Nanobody mutations against a DUF2147 domain-containing protein

The surface covered by this nanobody was made mostly of beta strands, with aromatic and aliphatic side chains lying near acidic and polar residues on the strands and adjoining loops. It belongs to a DUF2147 domain-containing protein from Candidatus Opimibacter skivensis. All structures and binding effects described here were predicted by computation, and none was measured.

Target sequence: MKTLLSTLIFFLMGLTSIYPQDYSLVGTWQGTKDGETGKFIFDKKGYAIMDQGGEKIGGKKYIAQGMTLKVIYDVNPTTDPKTIDFIIKKVDDDTEITRMVGIYKFVNEKTLILNLNTLDKVRPRKFDPHGEDQIVLSKIR

Starting nanobody: QVQLQESGGGLVQPGGSLRLSCAASGSTISYYVFGWYRQPPGKQREWVATIGRGGRTDYADSVKGRFAISRDNAKNTVYLQMNDLKPEDTAVYYCNARWWFLESWGQGTQVTVSS

Modelled complex:
């Protein structure tokens, strides 16, 4: 009786240690960089929106440069650092127009650090608190 | 989207100065990172200067101490003050604006430095 209970407890504790400790990106994240406050919105269907001062760009359908576009986010949580890509595609034929590459980490459930290269498609290799491409985001929804 | 138009180019002697303007329309510019780029004759376009949303600046080594980028968000305008101009500064100068995946370019303004 006691031996079976002890074995079961050890097995359950082992199972819980196997699960990844990744928090969800899904939600609305707010941050301030260089005196400007903005939001990243990640939905459960894989679309990403940037909202700054009520101006939203991206998401499931966004019209820009004579095209109807969508912005998806794609993550690899198994790398170190974890990677995130923002992929801009045409809605009508799914053609990839461009992508922005980055890295991310959670400080906790409600604090996200994002480092995103918008210039030359070179993925950041490390987090740099003084870097121009890094922003700390707080989950607000 | 923001639309950009450069002005202020022209012919100037070595050691002279010019001030380029980049007038923006179609959106508020406070969210955009701006840059100046130049294309010398027969060469690829090269980066000159960047100004961030909060006014932080960065410069190519070839122009540090001679060029100054600035922005006036109230006038929707970005400037490039060019001092101590040299013949190698001869190029078409382009204004660039970026906001996340959105990127806009002006049509360019010619700067010619010749004696």
């Amino acid at each position: 009786m006691k031996t079976l209970l002890s074995t079961l407890i050890f097995f359950l504790m082992g199972l819980t240690s196997i699960y990844p400790q990744d928090y969800s990106l899904v939600g609305t994240w707010q941050g301030t960089k260089d005196g400007e406050t903005g939001k990243f919105i990640f939905d459960k269907k894989g679309y990403a929106i940037m909202d700054q001062g009520g101006e939203k760009i991206g998401g499931k359908k966004y019209i820009a440069q004579g095209m109807t576009l969508k912005v998806i986010y794609d993550v690899n949580p198994t790398t170190d650092p974890k990677t995130i890509d923002f992929i801009i595609k045409k809605v009508d034929d799914d053609t990839e127009i461009t992508r922005m590459v980055g890295i991310y980490k959670f400080v906790n459930e409600k604090t996200l650090i994002l480092n995103l290269n918008t210039l030359d498609k070179v993925r950041p290799r490390k987090f740099d608190p003084h870097g121009e491409d890094q922003i700390v985001l707080s989950k607000i929804r | 989207q923001v639309q950009l138009q450069e002005s202020g180019g022209g012919l100037v002697q070595p050691g002279g100065s010019l001030r380029l303007s980049c007038a923006a329309s179609g959106s508020t510019i406070s969210y955009y990172v701006f840059g100046w780029y130049r294309q010398p004759p027969g060469k690829q376009r090269e980066w000159v200067a960047t100004i961030g949303r909060g006014g932080r600046t960065d410069y190519a080594d070839s122009v540090k101490g001679r060029f100054a980028i600035s922005r006036d968000n109230a006038k929707n305008t970005v400037y490039l003050q060019m001092n101590d101009l040299k013949p190698e500064d001869t190029a078409v100068y382009y204004c660039n604006a970026r906001w996340w995946f959105l990127e806009s370019w002006g049509q360019g303004t010619q700067v010619t430095v010749s004696s």

Numbering runs sequentially along each chain, without an antibody scheme. Mutations were always in the binder, and each trial was compared with the reference, meaning the best design up to that point.

Trial 1 changed threonine 28 to asparagine in CDR1 and arginine 56 to glycine in CDR2. Thr28 had no consistent partner, while Arg56 formed a salt bridge with target Glu132. The pair underperformed in silico and could not be placed reliably. Losing the charge pairing may have contributed.

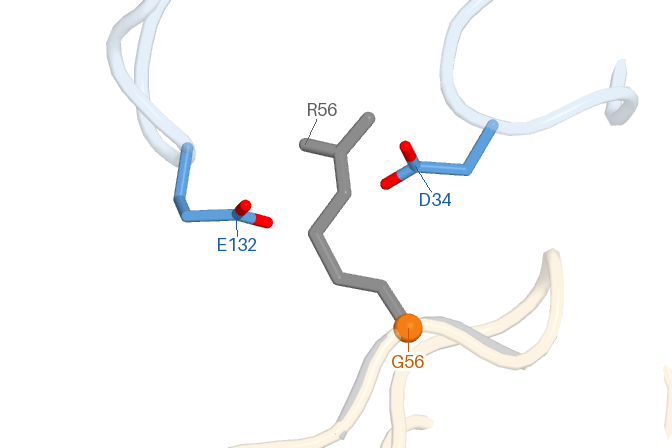
Arginine 56 to glycine, overlaid on the earlier pose near target Asp34 and Glu132, with the old side chain gray, the new residue orange and target residues blue. Only one of the repeated predictions is pictured each time, with dashes for its possible hydrogen bonds; a bond that most other predictions lack is treated as absent in the text.

Trial 2 changed arginine 98 to tyrosine and tryptophan 100 to tyrosine, both in CDR3. Arg98 had touched target Leu119 and hydrogen-bonded to the Thr118 backbone. Trp100 had lain against a hydrophobic target patch of Phe40, Met50, Ile57, Val71, Phe86 and Met100. The result was computed to be neutral and was not kept. Tyr98 preserved the hydrogen bond, and Tyr100 met target Phe40, Met50, Met100 and Leu116, so similar interactions probably stood in for the old ones.

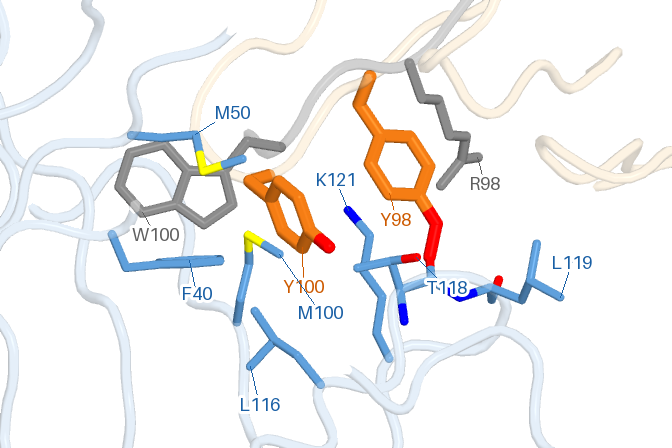
Arginine 98 and tryptophan 100 to tyrosine, with target Phe40, Met50, Met100 and Thr118.

In trial 3, arginine 56 to lysine and arginine 98 to threonine altered the contacts with target Glu132, Thr118 and Leu119. The variant performed about like the reference in silico and was set aside. Lys56 reached Glu132 through a backbone hydrogen bond, while Thr98 had no lasting contact, suggesting that Arg98 was dispensable here.

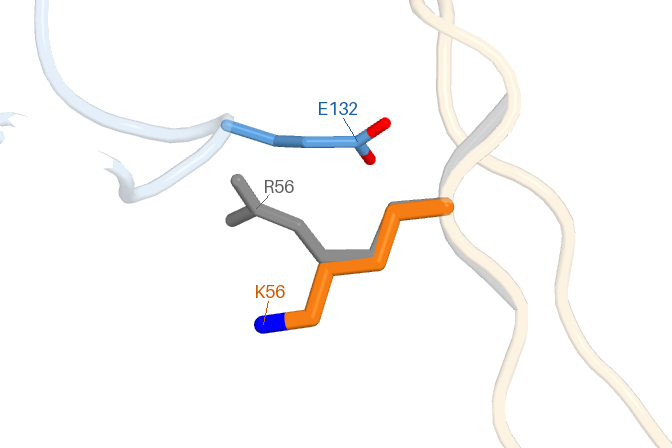
Arginine 56 to lysine beside target Glu132, with the old binder overlaid on the new pose.

Trial 4 changed only serine 27 to threonine, at a CDR1 position that grazed target Glu55. This was computed to be unfavorable, and no dependable pose emerged. So faint a contact does not explain the loss.

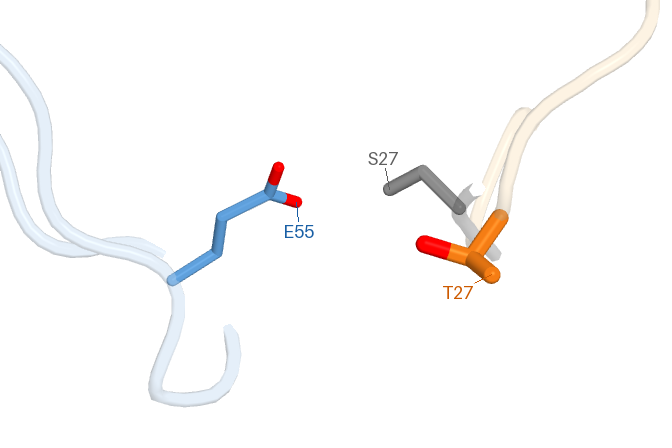
Serine 27 to threonine near target Glu55.

Trial 5 changed phenylalanine 34 to valine, at a CDR1 position with no regular target contact. It outperformed the reference in silico and was carried forward. Val34 made no regular contact either, but binder Gln1 gained hydrogen bonds to target Tyr62 and the Ile63 backbone, while binder Phe101 lost target Ile57. The benefit was presumably indirect, perhaps through how the loops sat.

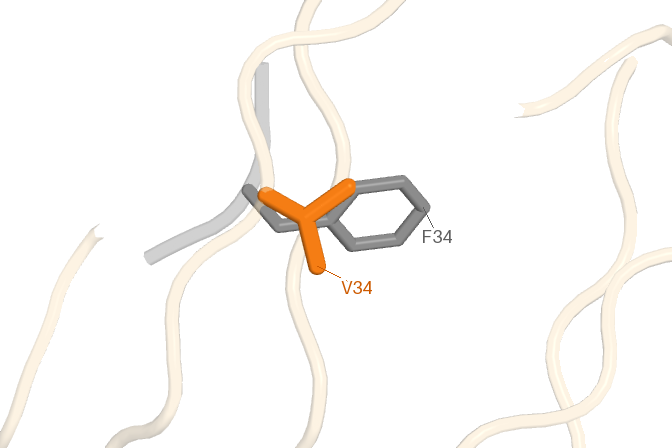
Phenylalanine 34 to valine, with no target residue near enough to draw.

Trial 6 combined arginine 56 to asparagine with tryptophan 100 to leucine, replacing the partner of target Glu132 and the ring on the hydrophobic patch. The combination was computed to be strongly unfavorable, with no trustworthy placement. Either the lost charge or the smaller hydrophobic surface could have been responsible.

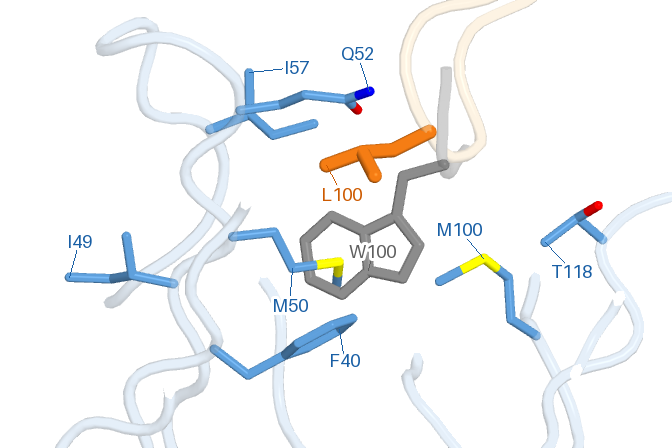
Tryptophan 100 to leucine among target Phe40, Met50, Ile57 and Met100.

Trial 7 paired tryptophan 100 to leucine, on that same patch, with tyrosine 31 to arginine. Tyr31, in CDR1, had rested against target Gln52 and Glu55. This variant underperformed badly in silico. The pose shifted, Arg31 formed a salt bridge with target Glu36, and Leu100 touched target Phe40, Met50 and Leu116 but missed Ile57, Val71, Phe86 and Met100. Leucine probably covered too little of the patch, although it was never tested alone.

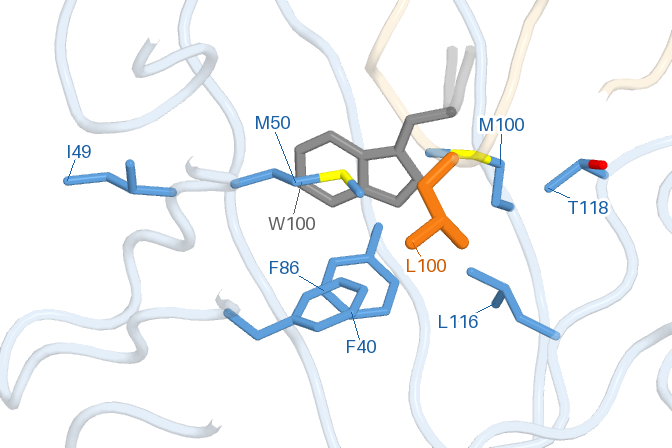
Tryptophan 100 to leucine with target Phe40, Met50, Phe86 and Leu116.

Trial 8 changed tryptophan 99 to arginine and tryptophan 100 to phenylalanine. Trp99 had touched target Met50, Glu55 and Ile57 and hydrogen-bonded to Gln52, beside Trp100 on the patch. The pair was computed to be favorable and became the reference. Arg99 kept the hydrogen bond and added a salt bridge to Glu55, while Phe100 lay against target Phe40, Met50, Ile57 and Met100. Arginine plausibly suited this border, offering a hydrocarbon stem to Ile57 and a charge to Glu55, but the credit could not be divided.

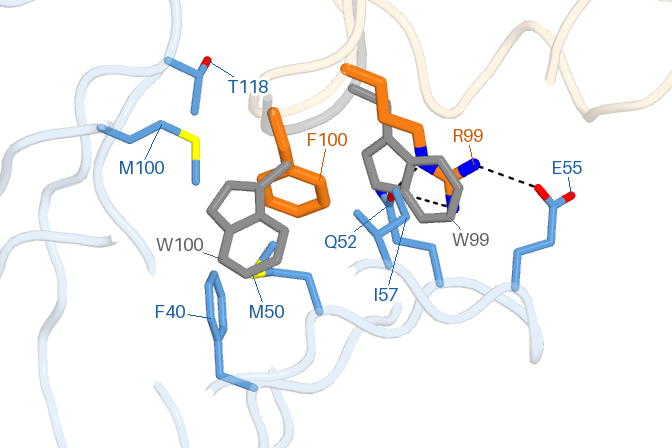
Tryptophan 99 to arginine and tryptophan 100 to phenylalanine, with target Phe40, Met50, Gln52 and Glu55.

In trial 9, arginine 56 to tyrosine replaced the partner of target Glu132, and phenylalanine 100 to asparagine replaced the ring on the patch. The design underperformed by a wide margin in silico, and its pose was uncertain. A small polar amide is costly to bury among hydrophobic residues, which may have compounded the missing salt bridge.

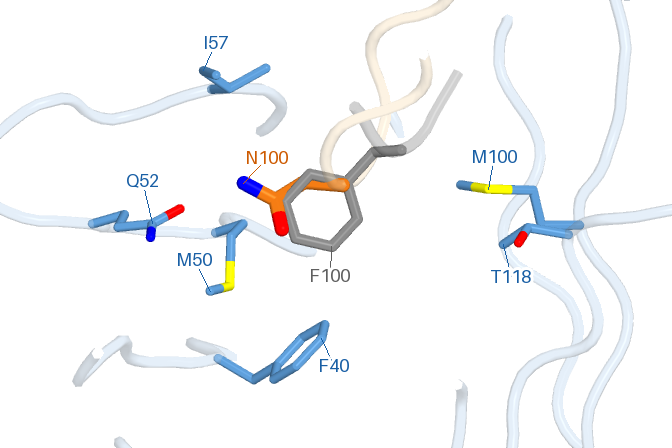
Phenylalanine 100 to asparagine among target Phe40, Met50, Ile57 and Met100.

Trial 10 changed arginine 53 to glutamate and arginine 98 to isoleucine. Arg53, in CDR2, had brushed target Asp34 and Glu132, and Arg98 had leaned on target Leu119. The mutations were computed to be unfavorable. The binder adopted a different pose, with Glu53 engaging target Thr98 and Lys121, and Ile98 touching target Gln65. A negative charge near acidic target loops may have discouraged the original arrangement.

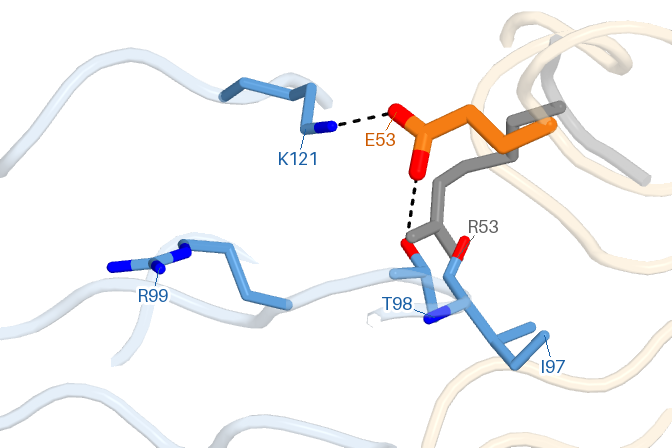
Arginine 53 to glutamate near target Thr98 and Lys121, with the old binder overlaid on the new pose.

Trial 11 introduced glycine 54 to phenylalanine and phenylalanine 101 to threonine. Gly54 had scarcely reached target Asp34, whereas Phe101 had nestled among target Ile57, Tyr62, Val71, Ile88 and Met100. The computed effect was very unfavorable, leaving no reliable pose. Threonine probably could not fill the ring's place, though new bulk in CDR2 might also have interfered.

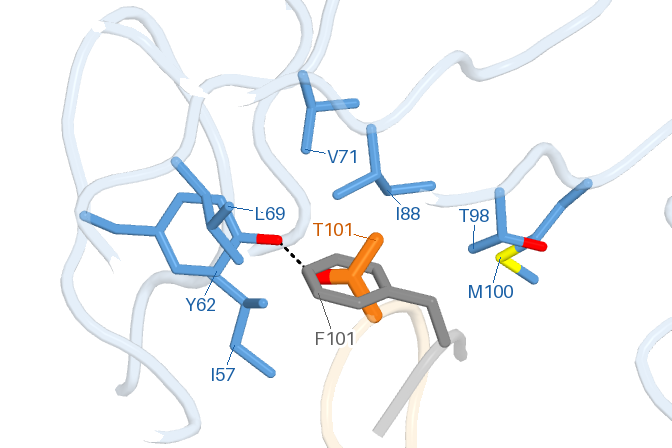
Phenylalanine 101 to threonine with target Ile57, Tyr62, Val71 and Ile88.

Trial 12 tested leucine 102 to isoleucine, where CDR3 met target Ile57 and Tyr62. It underperformed in silico. Ile102 only skimmed Tyr62, and binder Gln1 lost its hydrogen bond to that residue. Since these side chains are equal in size, the position of the branch likely mattered.

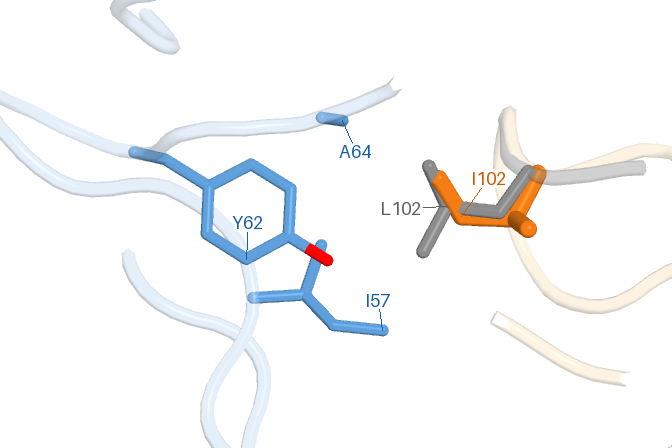
Leucine 102 to isoleucine beside target Ile57, Tyr62 and Ala64.

Trial 13 returned valine 34 to phenylalanine and changed arginine 98 to lysine. Of the old residues, only Arg98 had a steady partner, target Leu119. The outcome was computed to be about neutral, so the reference stayed. Lys98 hydrogen-bonded to the Leu119 backbone, and Phe34 remained out of contact. Either lysine offset the reversal or valine's earlier advantage depended on its surroundings.

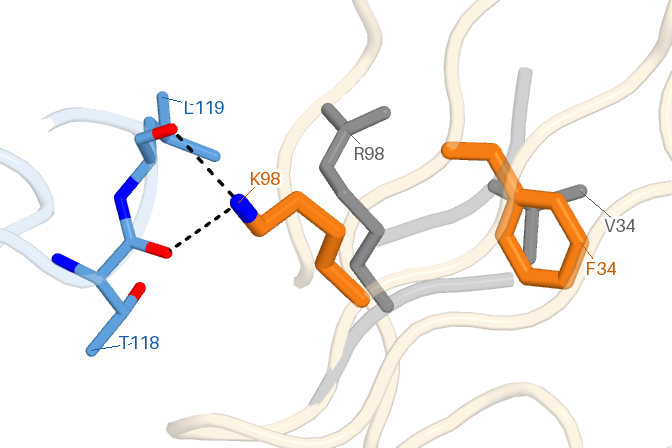
Valine 34 to phenylalanine and arginine 98 to lysine, with target Thr118 and Leu119.

Trial 14 changed tyrosine 31 to arginine and glycine 54 to serine. Tyr31 had spanned target Glu36, Gln52 and Glu55, while Gly54 had grazed target Asp34. The variant underperformed in silico. In a shifted pose, Arg31 paired with Glu36 and Ser54 hydrogen-bonded to target Glu132, but binder Gln1, Ser27 and Ser30 lost hydrogen bonds. The new polar contacts apparently did not repay those losses and the tyrosine's broad packing.

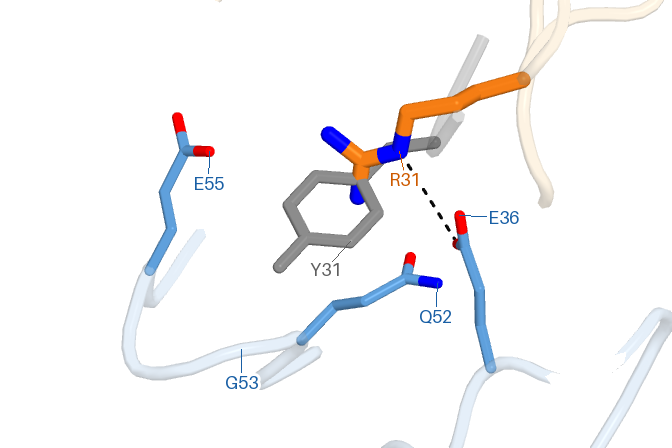
Tyrosine 31 to arginine near target Glu36, Gln52 and Glu55.

Trial 15 changed threonine 28 to arginine and glycine 52 to tyrosine, at positions that had only brushed target Glu55 and Glu132, respectively. The pair outperformed the reference in silico and replaced it. Arg28 formed a salt bridge with target Glu36 and Tyr52 rested against Glu132, although binder Gln1 lost its bond to target Tyr62. One or both longer side chains probably helped by turning a marginal contact into a useful one.

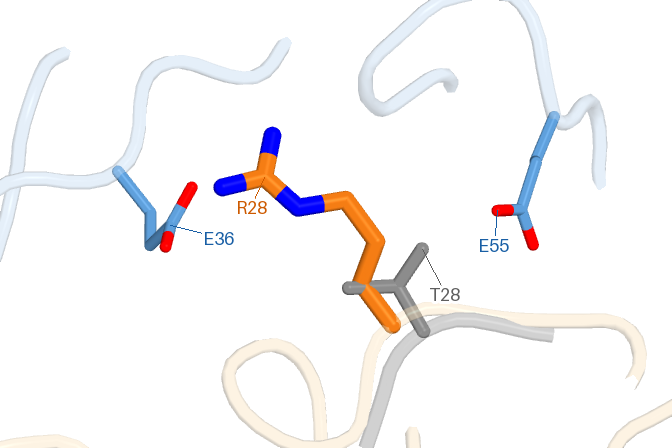
Threonine 28 to arginine with target Glu36 and Glu55.

Trial 16 combined serine 27 to asparagine with phenylalanine 100 to tyrosine. Ser27 had hydrogen-bonded to target Glu55, and Phe100 by then also reached target Phe86 and Leu116 in the patch. This was computed to be strongly unfavorable. Asn27 kept the bond, but Tyr100 lost target Ile57, Phe86 and Met100, and binder Arg28 and Ser30 lost their bonds to target Glu36. The hydroxyl may have fitted poorly, but tyrosine had been tolerated in trial 2, so the surrounding sequence or Asn27 could also have mattered.

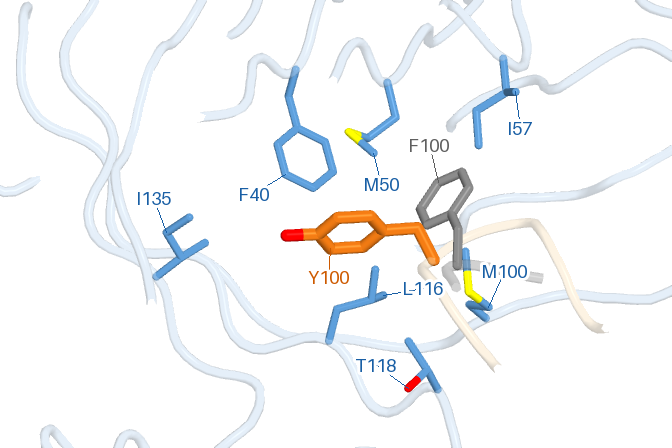
Phenylalanine 100 to tyrosine among target Phe40, Met50, Ile57 and Leu116.

Trial 17 changed tyrosine 31 to arginine, beside target Glu36, Gln52 and Glu55, and phenylalanine 100 to tryptophan on the patch. It underperformed heavily in silico and gave no convincing pose. Tryptophan had been accommodated earlier, whereas every variant with Arg31 lost ground, which cast suspicion on the arginine without isolating it.

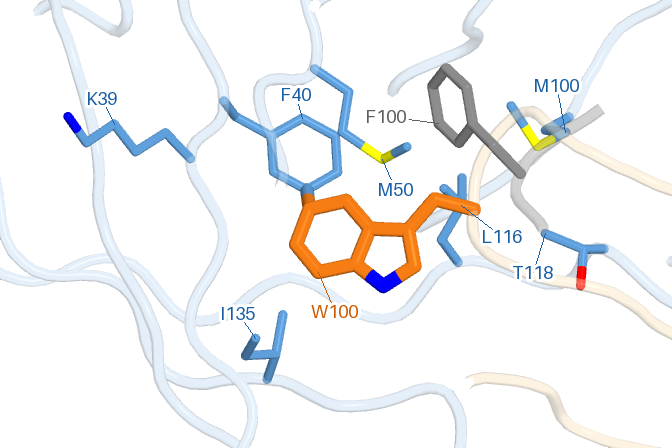
Phenylalanine 100 to tryptophan with target Phe40, Met50, Met100 and Leu116.

Trial 18 changed just phenylalanine 101 to valine, amid target Ile57, Tyr62, Val71, Ile88 and Met100. The mutation was computed to be unfavorable. Val101 retained only Val71 and Ile88, and binder Arg28 lost its salt bridge to target Glu36. Hydrophobicity without the ring's reach appeared insufficient.

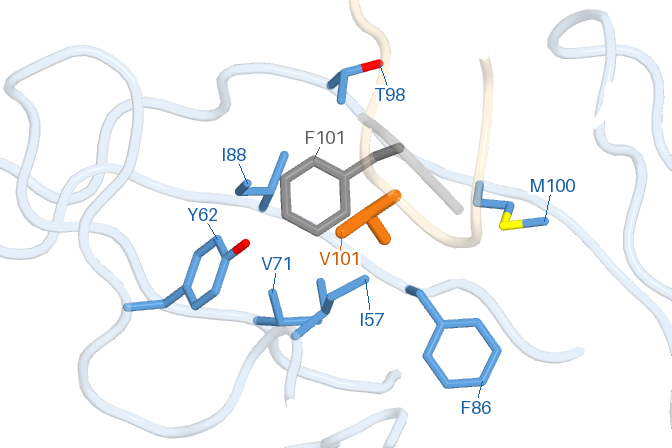
Phenylalanine 101 to valine among target Ile57, Tyr62, Val71, Ile88 and Met100.

The best design overall came from trial 15. It carried threonine 28 to arginine, phenylalanine 34 to valine, glycine 52 to tyrosine, tryptophan 99 to arginine and tryptophan 100 to phenylalanine. It far outperformed the starting nanobody in silico, with moderate confidence in its predicted interface.

Final nanobody: QVQLQESGGGLVQPGGSLRLSCAASGSRISYYVVGWYRQPPGKQREWVATIYRGGRTDYADSVKGRFAISRDNAKNTVYLQMNDLKPEDTAVYYCNARRFFLESWGQGTQVTVSS

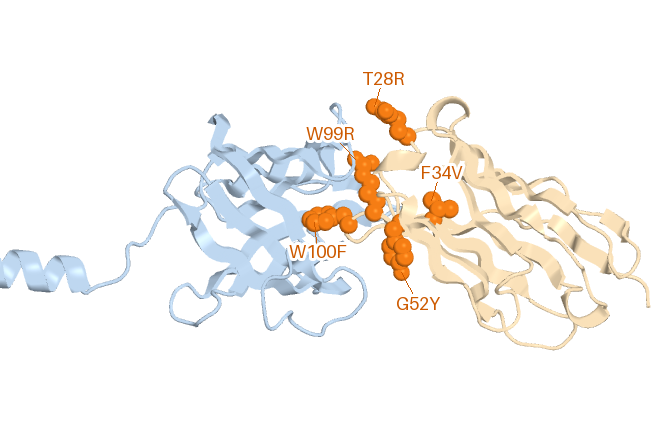
The whole final complex, with the target pale blue, the binder pale orange and side chains that differ from the start as orange spheres.

Against this target, the predictions favored a hydrophobic CDR3 center: binder Phe100 on the target patch around Phe40 and Met50, a large ring at binder position 101, and leucine at 102 against target Ile57 and Tyr62. Around it they favored binder Arg28, Arg56 and Arg99, facing target Glu36, Glu132 and Glu55, respectively. Binder Ser27, Ser30, Tyr31 and Tyr52 completed the edge, with Val34 possibly helping indirectly and position 98 accepting several side chains. Many of these preferences rested on paired mutations. With that caution, the predictions argued against nonaromatic residues at binder positions 100 and 101, beta branching at 27 or 102, arginine at 31 and glutamate at 53, even where a new salt bridge appeared.